# Shaping a nanobody against adenosylmethionine decarboxylase

Target, adenosylmethionine decarboxylase from the TACK group of archaea: MNSEIRPKEVQIIAELYDVTEKEILDSPELMRKFLLEVAGAASEGAFHVHVHEFEPYGLSGFLMTGDGYVAIHTWPEHCYATVNIVSFSNPEWPWTVYKVVAGLLKPRQQNAVEIKSGLDFS

Starting nanobody: QVQLQESGGGLVQPGGSLRLSCAASGRFEVFDSSSWFRQAPGKEREFVAVALEYKGFTFYADSVQGRFTVSRDDAKNTVYLQMNSLKPEDTAVYYCAIVDGFDDDTLKRYWGQGTQVTVSA

This is the structural model for those sequences.
């Protein structure tokens, strides 16, 4: 009767509007640095970082960790980004990481939702 | 190989202060985020603070905001955590961590050995 169910996965899906730290959105070097900085707030594990460039603008950035991942996709022409942060273990670290992501990008408006998965296997 | 050594832990009364140091040695790229985590007995390791190279930004867990200050001395490869207004709930082993990426695709987090901080009520 205790409602203390631990999910198998917690995800934050977010939109960031009017990103004021604009240079990060279209520089592969700054995006890589951004992902390394975000990894400082992440849990344990080995990290893998990849940045993909699109023509004529925009990046996809990926940070894989031992127990989750971060994905960011940018539309620099709109000062806009989307972010997914997923944890397979610690349900608190997506919000910890999101605090750093939003603090670095400094959007003027943001929307974020949490999705908990794997709550019941009976 | 990167080695991290924390120092400055100890026993302190509530309301007291401590300054932790984390010295890095060995081979690593010049970078980037230097973090403090802590782990109390029976609890998961939790984030405390991070000092970023990017524009000198710092971020803190809500539980320590306004009481703790993280800083860097890049010339000495050392990170500091100034802990003021300490409370019994700050009692934990404090770990320094850095992220190092010396190849294109793989990054590693390195942890120190930890230093015990005890705030006696």

Numbering runs sequentially along each chain, with no antibody scheme. The site centers on the target helix carrying R32, K33, L36, E37 and G40. Around it lie a second helix with K99, V100 and L104, an acidic patch at E21 and E23, and a strand from A46 to V49. The binder's CDR1 meets the central helix, CDR2 spans both helices and the acidic patch, and CDR3 reaches the strand.

All structures and effects on binding here are a model's predictions, not measurements. Each candidate is made from the running best and compared with it.

## The central helix

The binder bearing S33N+V50T+L52R is predicted to underperform the starting design by far. In the starting complex, binder S33 hydrogen-bonds to the backbone of target G40, binder V50 rests on that glycine, and binder L52 lies against target E37 and L104. The candidate has no reliable pose, so its new contacts are unknown. Larger or more polar side chains may fit poorly this close to the helix.

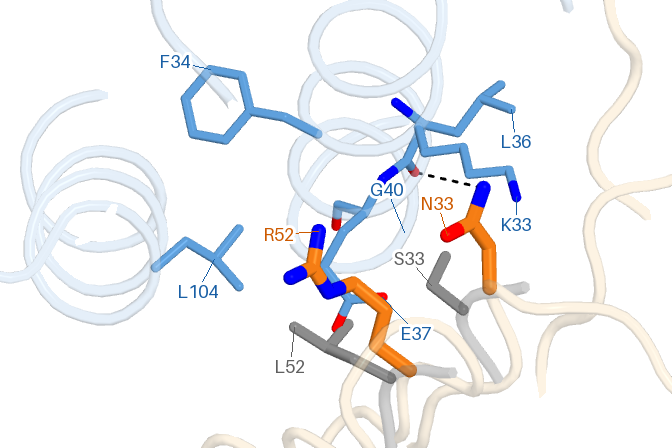
L52R and S33N near target E37, G40 and L104, with old side chains gray, new ones orange and target residues blue. Only one of the repeated predictions is pictured each time, with dashes for its possible hydrogen bonds; a bond that most other predictions lack is treated as absent in the text.

Variant D32L+D104E+R109L behaves in the model as an improved binder and becomes the running best. Binder D32 only grazed target L36 and E37, whereas leucine packs against both and against K33. Replacing a carboxylate beside a glutamate with a nonpolar group plausibly helps. The other substitutions give up contacts: binder 104 loses its backbone hydrogen bond to target R32, and binder 109 loses arginine's hydrogen bonds to the target backbone at A39, G40 and A42. Leucine 32 is the most obvious gain, but it is not tested alone.

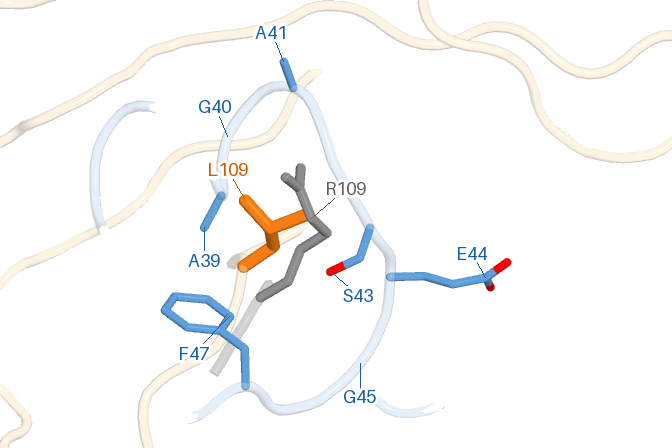
R109L beside target A39, G40, S43 and F47.

Owing to L32D+L52Y+K108R, the complex is expected to weaken greatly, and no dependable pose emerges. The substitutions remove the leucine just placed on the central helix, put a bulky ring where binder L52 fitted between target E37 and L104, and alter a CDR3 lysine that scarcely reached the strand. The starting design docked with D32, so that reversal probably does not explain the whole loss.

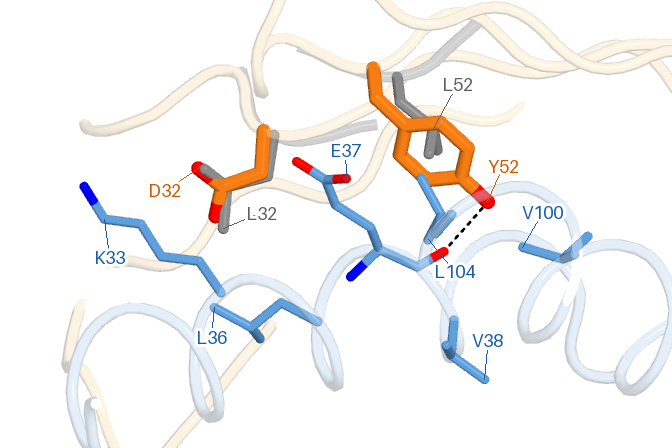
L52Y and L32D near target K33, L36, E37 and L104.

## CDR2 and the two helices

The binder bearing K55R+F57A+K108Y is predicted to fall far short of the running best. Binder R55 keeps the lysine's salt bridge to target E21, and binder Y108 finds no lasting contact. The clearest change is at binder 57, where phenylalanine covered target L104 and K106 and alanine hardly reaches L104. Losing this nonpolar cover may outweigh the contacts that CDR3 gains with target R32, F47 and V49.

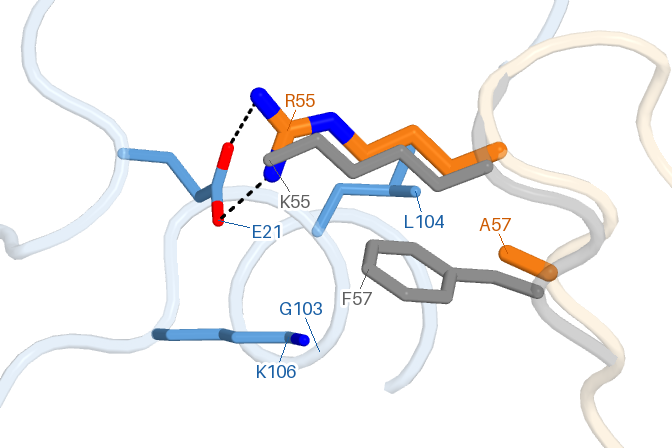
F57A and K55R with target E21, L104 and K106.

Variant F57L+F59Y behaves as a compromised binder in the model, though the drop is less severe. Binder Y59 retains the packing on target V100 and G103 and adds hydrogen bonds to the backbone of G103 and L104. Binder L57, however, only brushes target L104 and K106. Both smaller side chains at 57 thus lose contact, which suggests that this surface needs the reach of a ring.

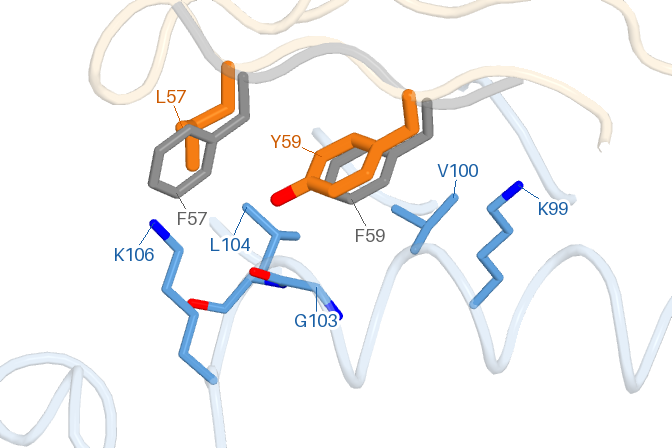
F59Y and F57L against target V100, G103, L104 and K106.

Owing to E53G+Y54L, the modelled complex weakens sharply and has no trustworthy pose. Binder E53 formed a salt bridge with target K33, while binder Y54 hydrogen-bonded to target E21 and packed on I24 and L104. Both also bonded to target E37 through their backbones. Glycine removes the charge and may loosen the loop, but this candidate cannot separate those effects from the loss of tyrosine.

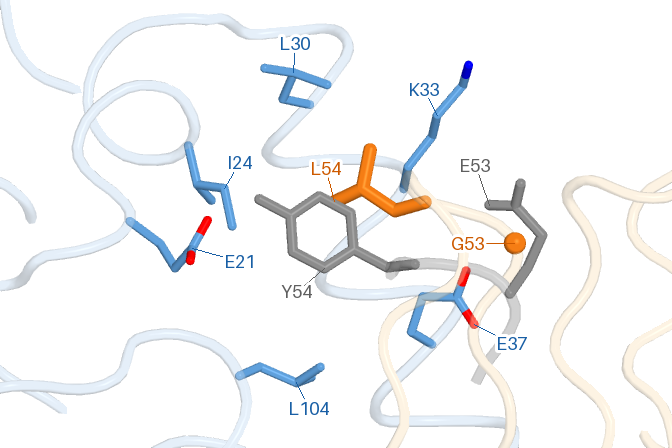
Y54L and E53G among target E21, I24, K33 and E37.

The binder bearing F57H+F59R is predicted to perform far below the running best, again without a settled pose. The two binder phenylalanines covered target V100, G103, L104 and K106. Histidine and arginine are much more polar, and arginine brings positive charge toward a helix flanked by target K99 and K106. The result fits a preference for hydrophobic rings here.

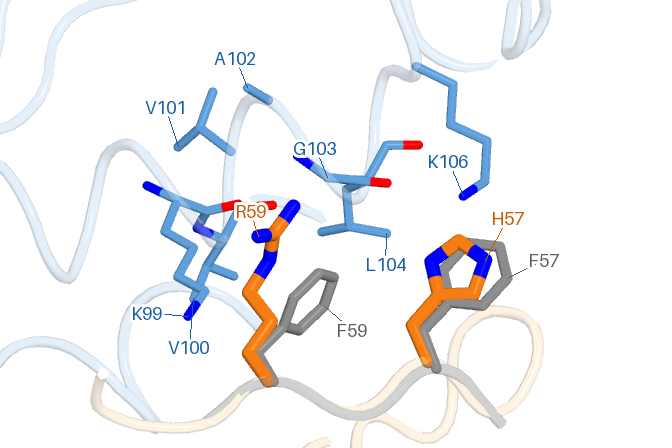
F59R and F57H, laid onto the earlier design's pose, near target K99, V100, L104 and K106.

## The CDR loops around L36 and G40

Variant E53K+V99A+L109T behaves computationally as a severely compromised binder, with no credible docking. Lysine at binder 53 would turn the attraction to target K33 into repulsion. Alanine at binder 99 shortens a valine that packed on target L36 and A39, and threonine replaces a lightly touching leucine at binder 109. The charge reversal is a reasonable suspect, although the lost packing could matter too.

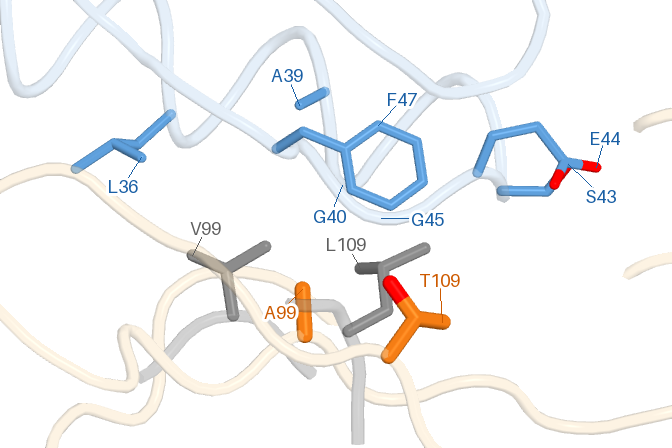
L109T and V99A near target L36, A39, G40 and F47.

Owing to L32P+V50D, the complex is predicted to weaken drastically, and its pose is uncertain. Proline takes away binder L32's reach across target K33, L36 and E37, and it constrains the CDR1 backbone. Binder V50 made only light contact with target G40 and V100, but aspartate there could bury a charge without a partner.

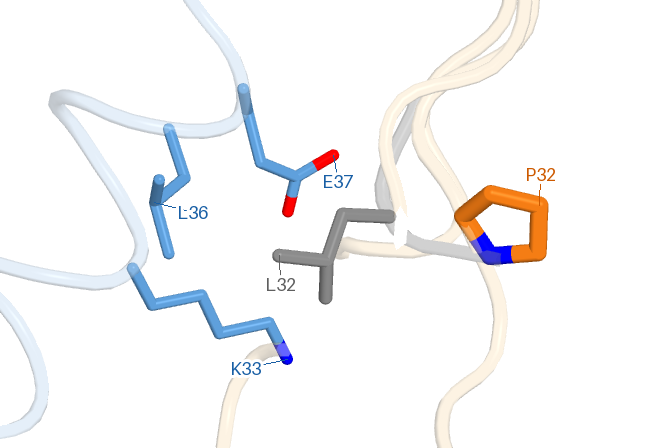
L32P, laid onto the earlier design's pose, beside target K33, L36 and E37.

The binder bearing L52E+V99S+K108H is expected to trail the running best by far and cannot be placed with confidence. Glutamate at binder 52 would face the like charge of target E37, and serine at binder 99 gives up a nonpolar group on target L36 and A39. Binder 108 had little contact to lose. Arginine, tyrosine and glutamate at 52 all appear in candidates that fail to dock, though always alongside other substitutions.

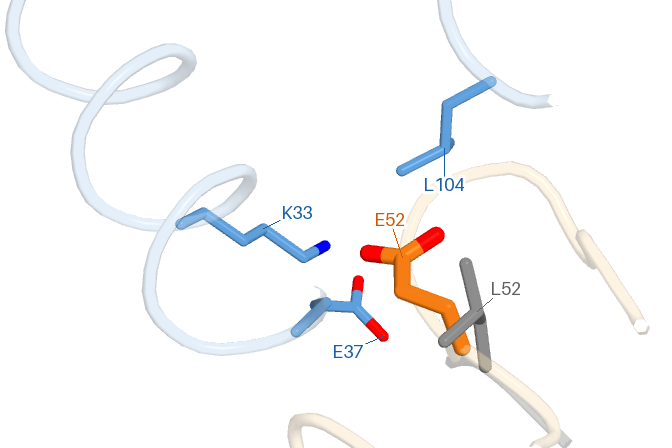
L52E, laid onto the earlier design's pose, near target K33, E37 and L104.

Variant G101R+L107A behaves as an improved binder in the prediction and becomes the running best. Binder G101 had no steady contact, while arginine packs on target L36, which binder V99 now leaves. Binder A107 loses leucine's packing on target F47 but keeps the backbone hydrogen bond to it. Nearby, binder D105 gains a salt bridge to target R32 and a backbone pairing with V49, and binder T106 packs on target H48. The smaller residue may let CDR3 settle along the strand, or the arginine may steady the loop.

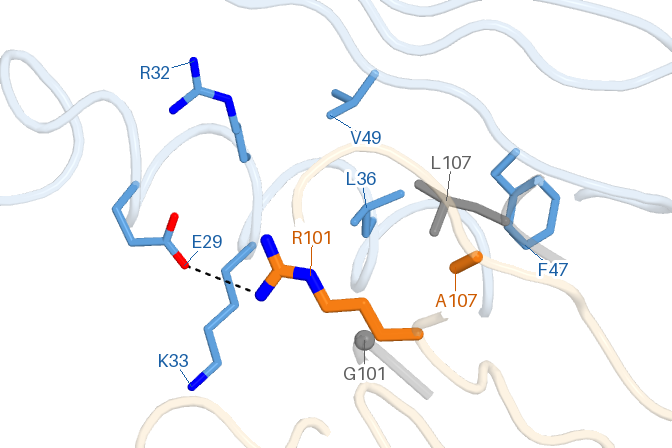
L107A and G101R with target R32, L36, F47 and V49.

## The rim of the site and CDR1

Owing to Y54E+E104L+D105E, the computed complex weakens greatly and loses its defined pose. Glutamate at binder 54 replaces a ring on target I24 and L104 with a negative charge near target E21 and E37. In CDR3, binder E104 packed on target R32, and binder D105 held the salt bridge to it. Removing one charge and lengthening the other could disturb that arrangement, so either loop may be responsible.

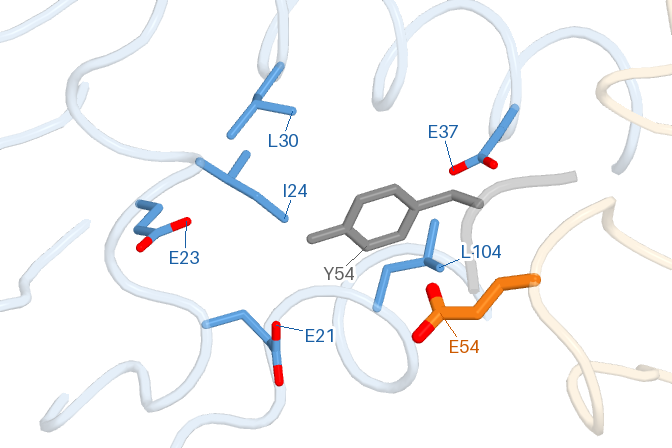
Y54E among target E21, E23, I24, E37 and L104.

The binder bearing S33N+Y54T is predicted to underperform the running best. Binder T54 adds a hydrogen bond to target E37 but gives up the bond to E21 and the packing on I24 and L104. Binder N33 still bonds to the backbone of target E37 but no longer packs on it. Binder S35 also loses its bond to target G40, and binder F47 leaves target A41, suggesting a looser seat on the helix.

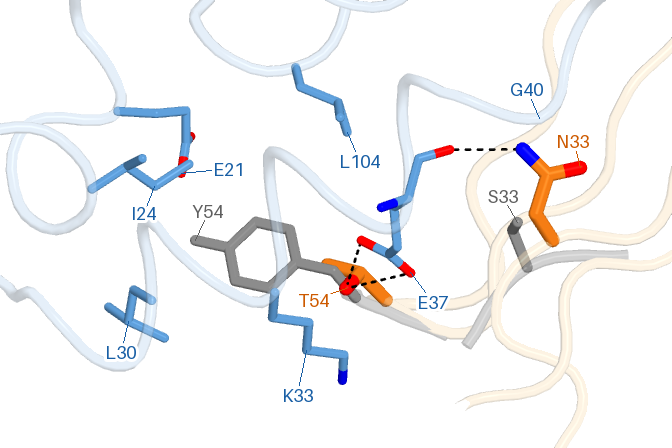
Y54T and S33N near target E21, I24, E37 and G40.

Variant Y54L+K55R+K108Y behaves in the model as an improved binder and takes over as the running best. Binder L54 gives up tyrosine's contacts with target E21, I24 and L104, but unlike threonine it finds new nonpolar packing, on target F34. Binder R55 keeps the salt bridges to target E21 and E23 and now packs on E21 and L104. Binder Y108 packs on target A46.

All three substitutions appeared earlier in losing candidates. That casts suspicion on their former companions, E53G and F57A, although CDR3 has also changed since then.

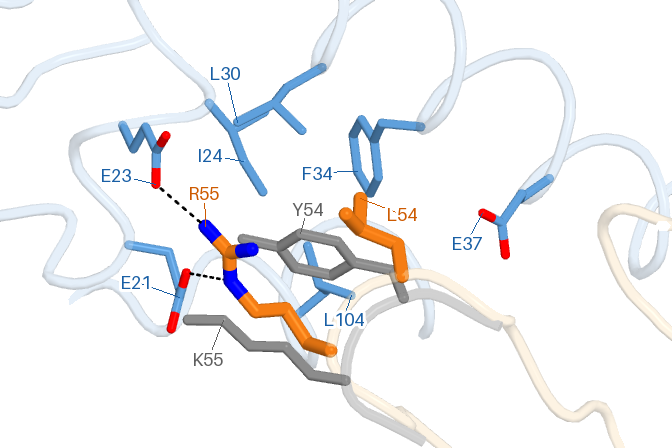
Y54L and K55R with target E21, E23, F34 and L104.

Owing to F31I+S33T+T58K, the complex is predicted to weaken markedly. Binder positions 31 and 58 make no steady target contact before or after, so contacts do not explain any part they play. Binder T33 still packs on target E37 but loses the hydrogen bond to its backbone, and binder S35 again loses its bond to target G40. Both asparagine and threonine at 33 accompany that loss, hinting that serine's small size matters.

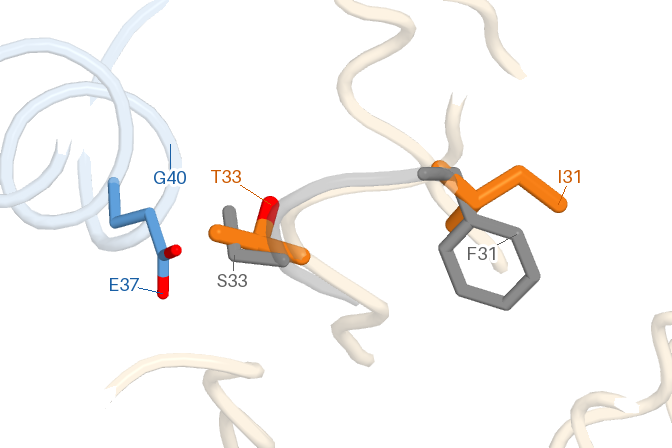
S33T and F31I with target E37 and G40.

## The whole interface

The best design overall carries D32L+Y54L+K55R+G101R+D104E+L107A+K108Y+R109L. It is predicted to bind far better than the starting nanobody, with a confidently modelled interface.

Final sequence: QVQLQESGGGLVQPGGSLRLSCAASGRFEVFLSSSWFRQAPGKEREFVAVALELRGFTFYADSVQGRFTVSRDDAKNTVYLQMNSLKPEDTAVYYCAIVDRFDEDTAYLYWGQGTQVTVSA

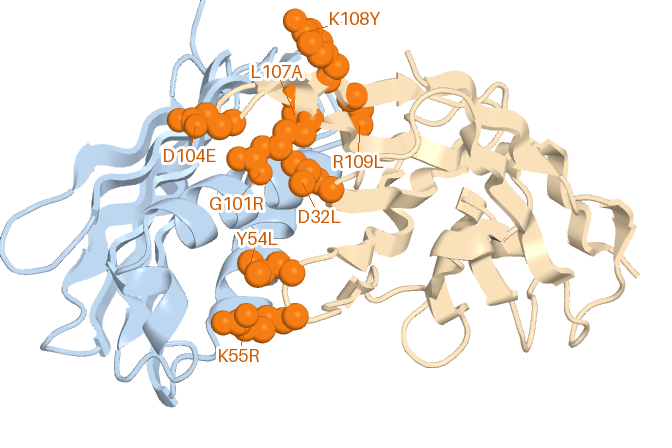
The final complex, with the target pale blue, the binder pale orange and side chains that differ from the start as orange spheres.

Because substitutions come in groups, preferences at single positions remain inferences. On the target's central helix, the predictions favor leucine at binder 32 and 52, small serines at 33 and 35, glutamate at 53 opposite target K33, and arginine at 101 across target L36. On the second helix, they favor phenylalanines at binder 57 and 59. Between the helices and the acidic patch, they favor a sizeable hydrophobic residue at binder 54 and a positive one at 55.

Along the target strand, the favored CDR3 pairs its backbone at binder 105 and 107 with target V49 and F47. It keeps D105 for target R32 and V99 on target F47, and alanine suffices at 107.

The predictions disfavor acidic residues at binder 50, 52 or 54, removal or reversal of the charge at 53, larger side chains at 33, and smaller or more polar ones at 57 and 99. Extra hydrogen bonds do not reliably make up for lost nonpolar packing on this target.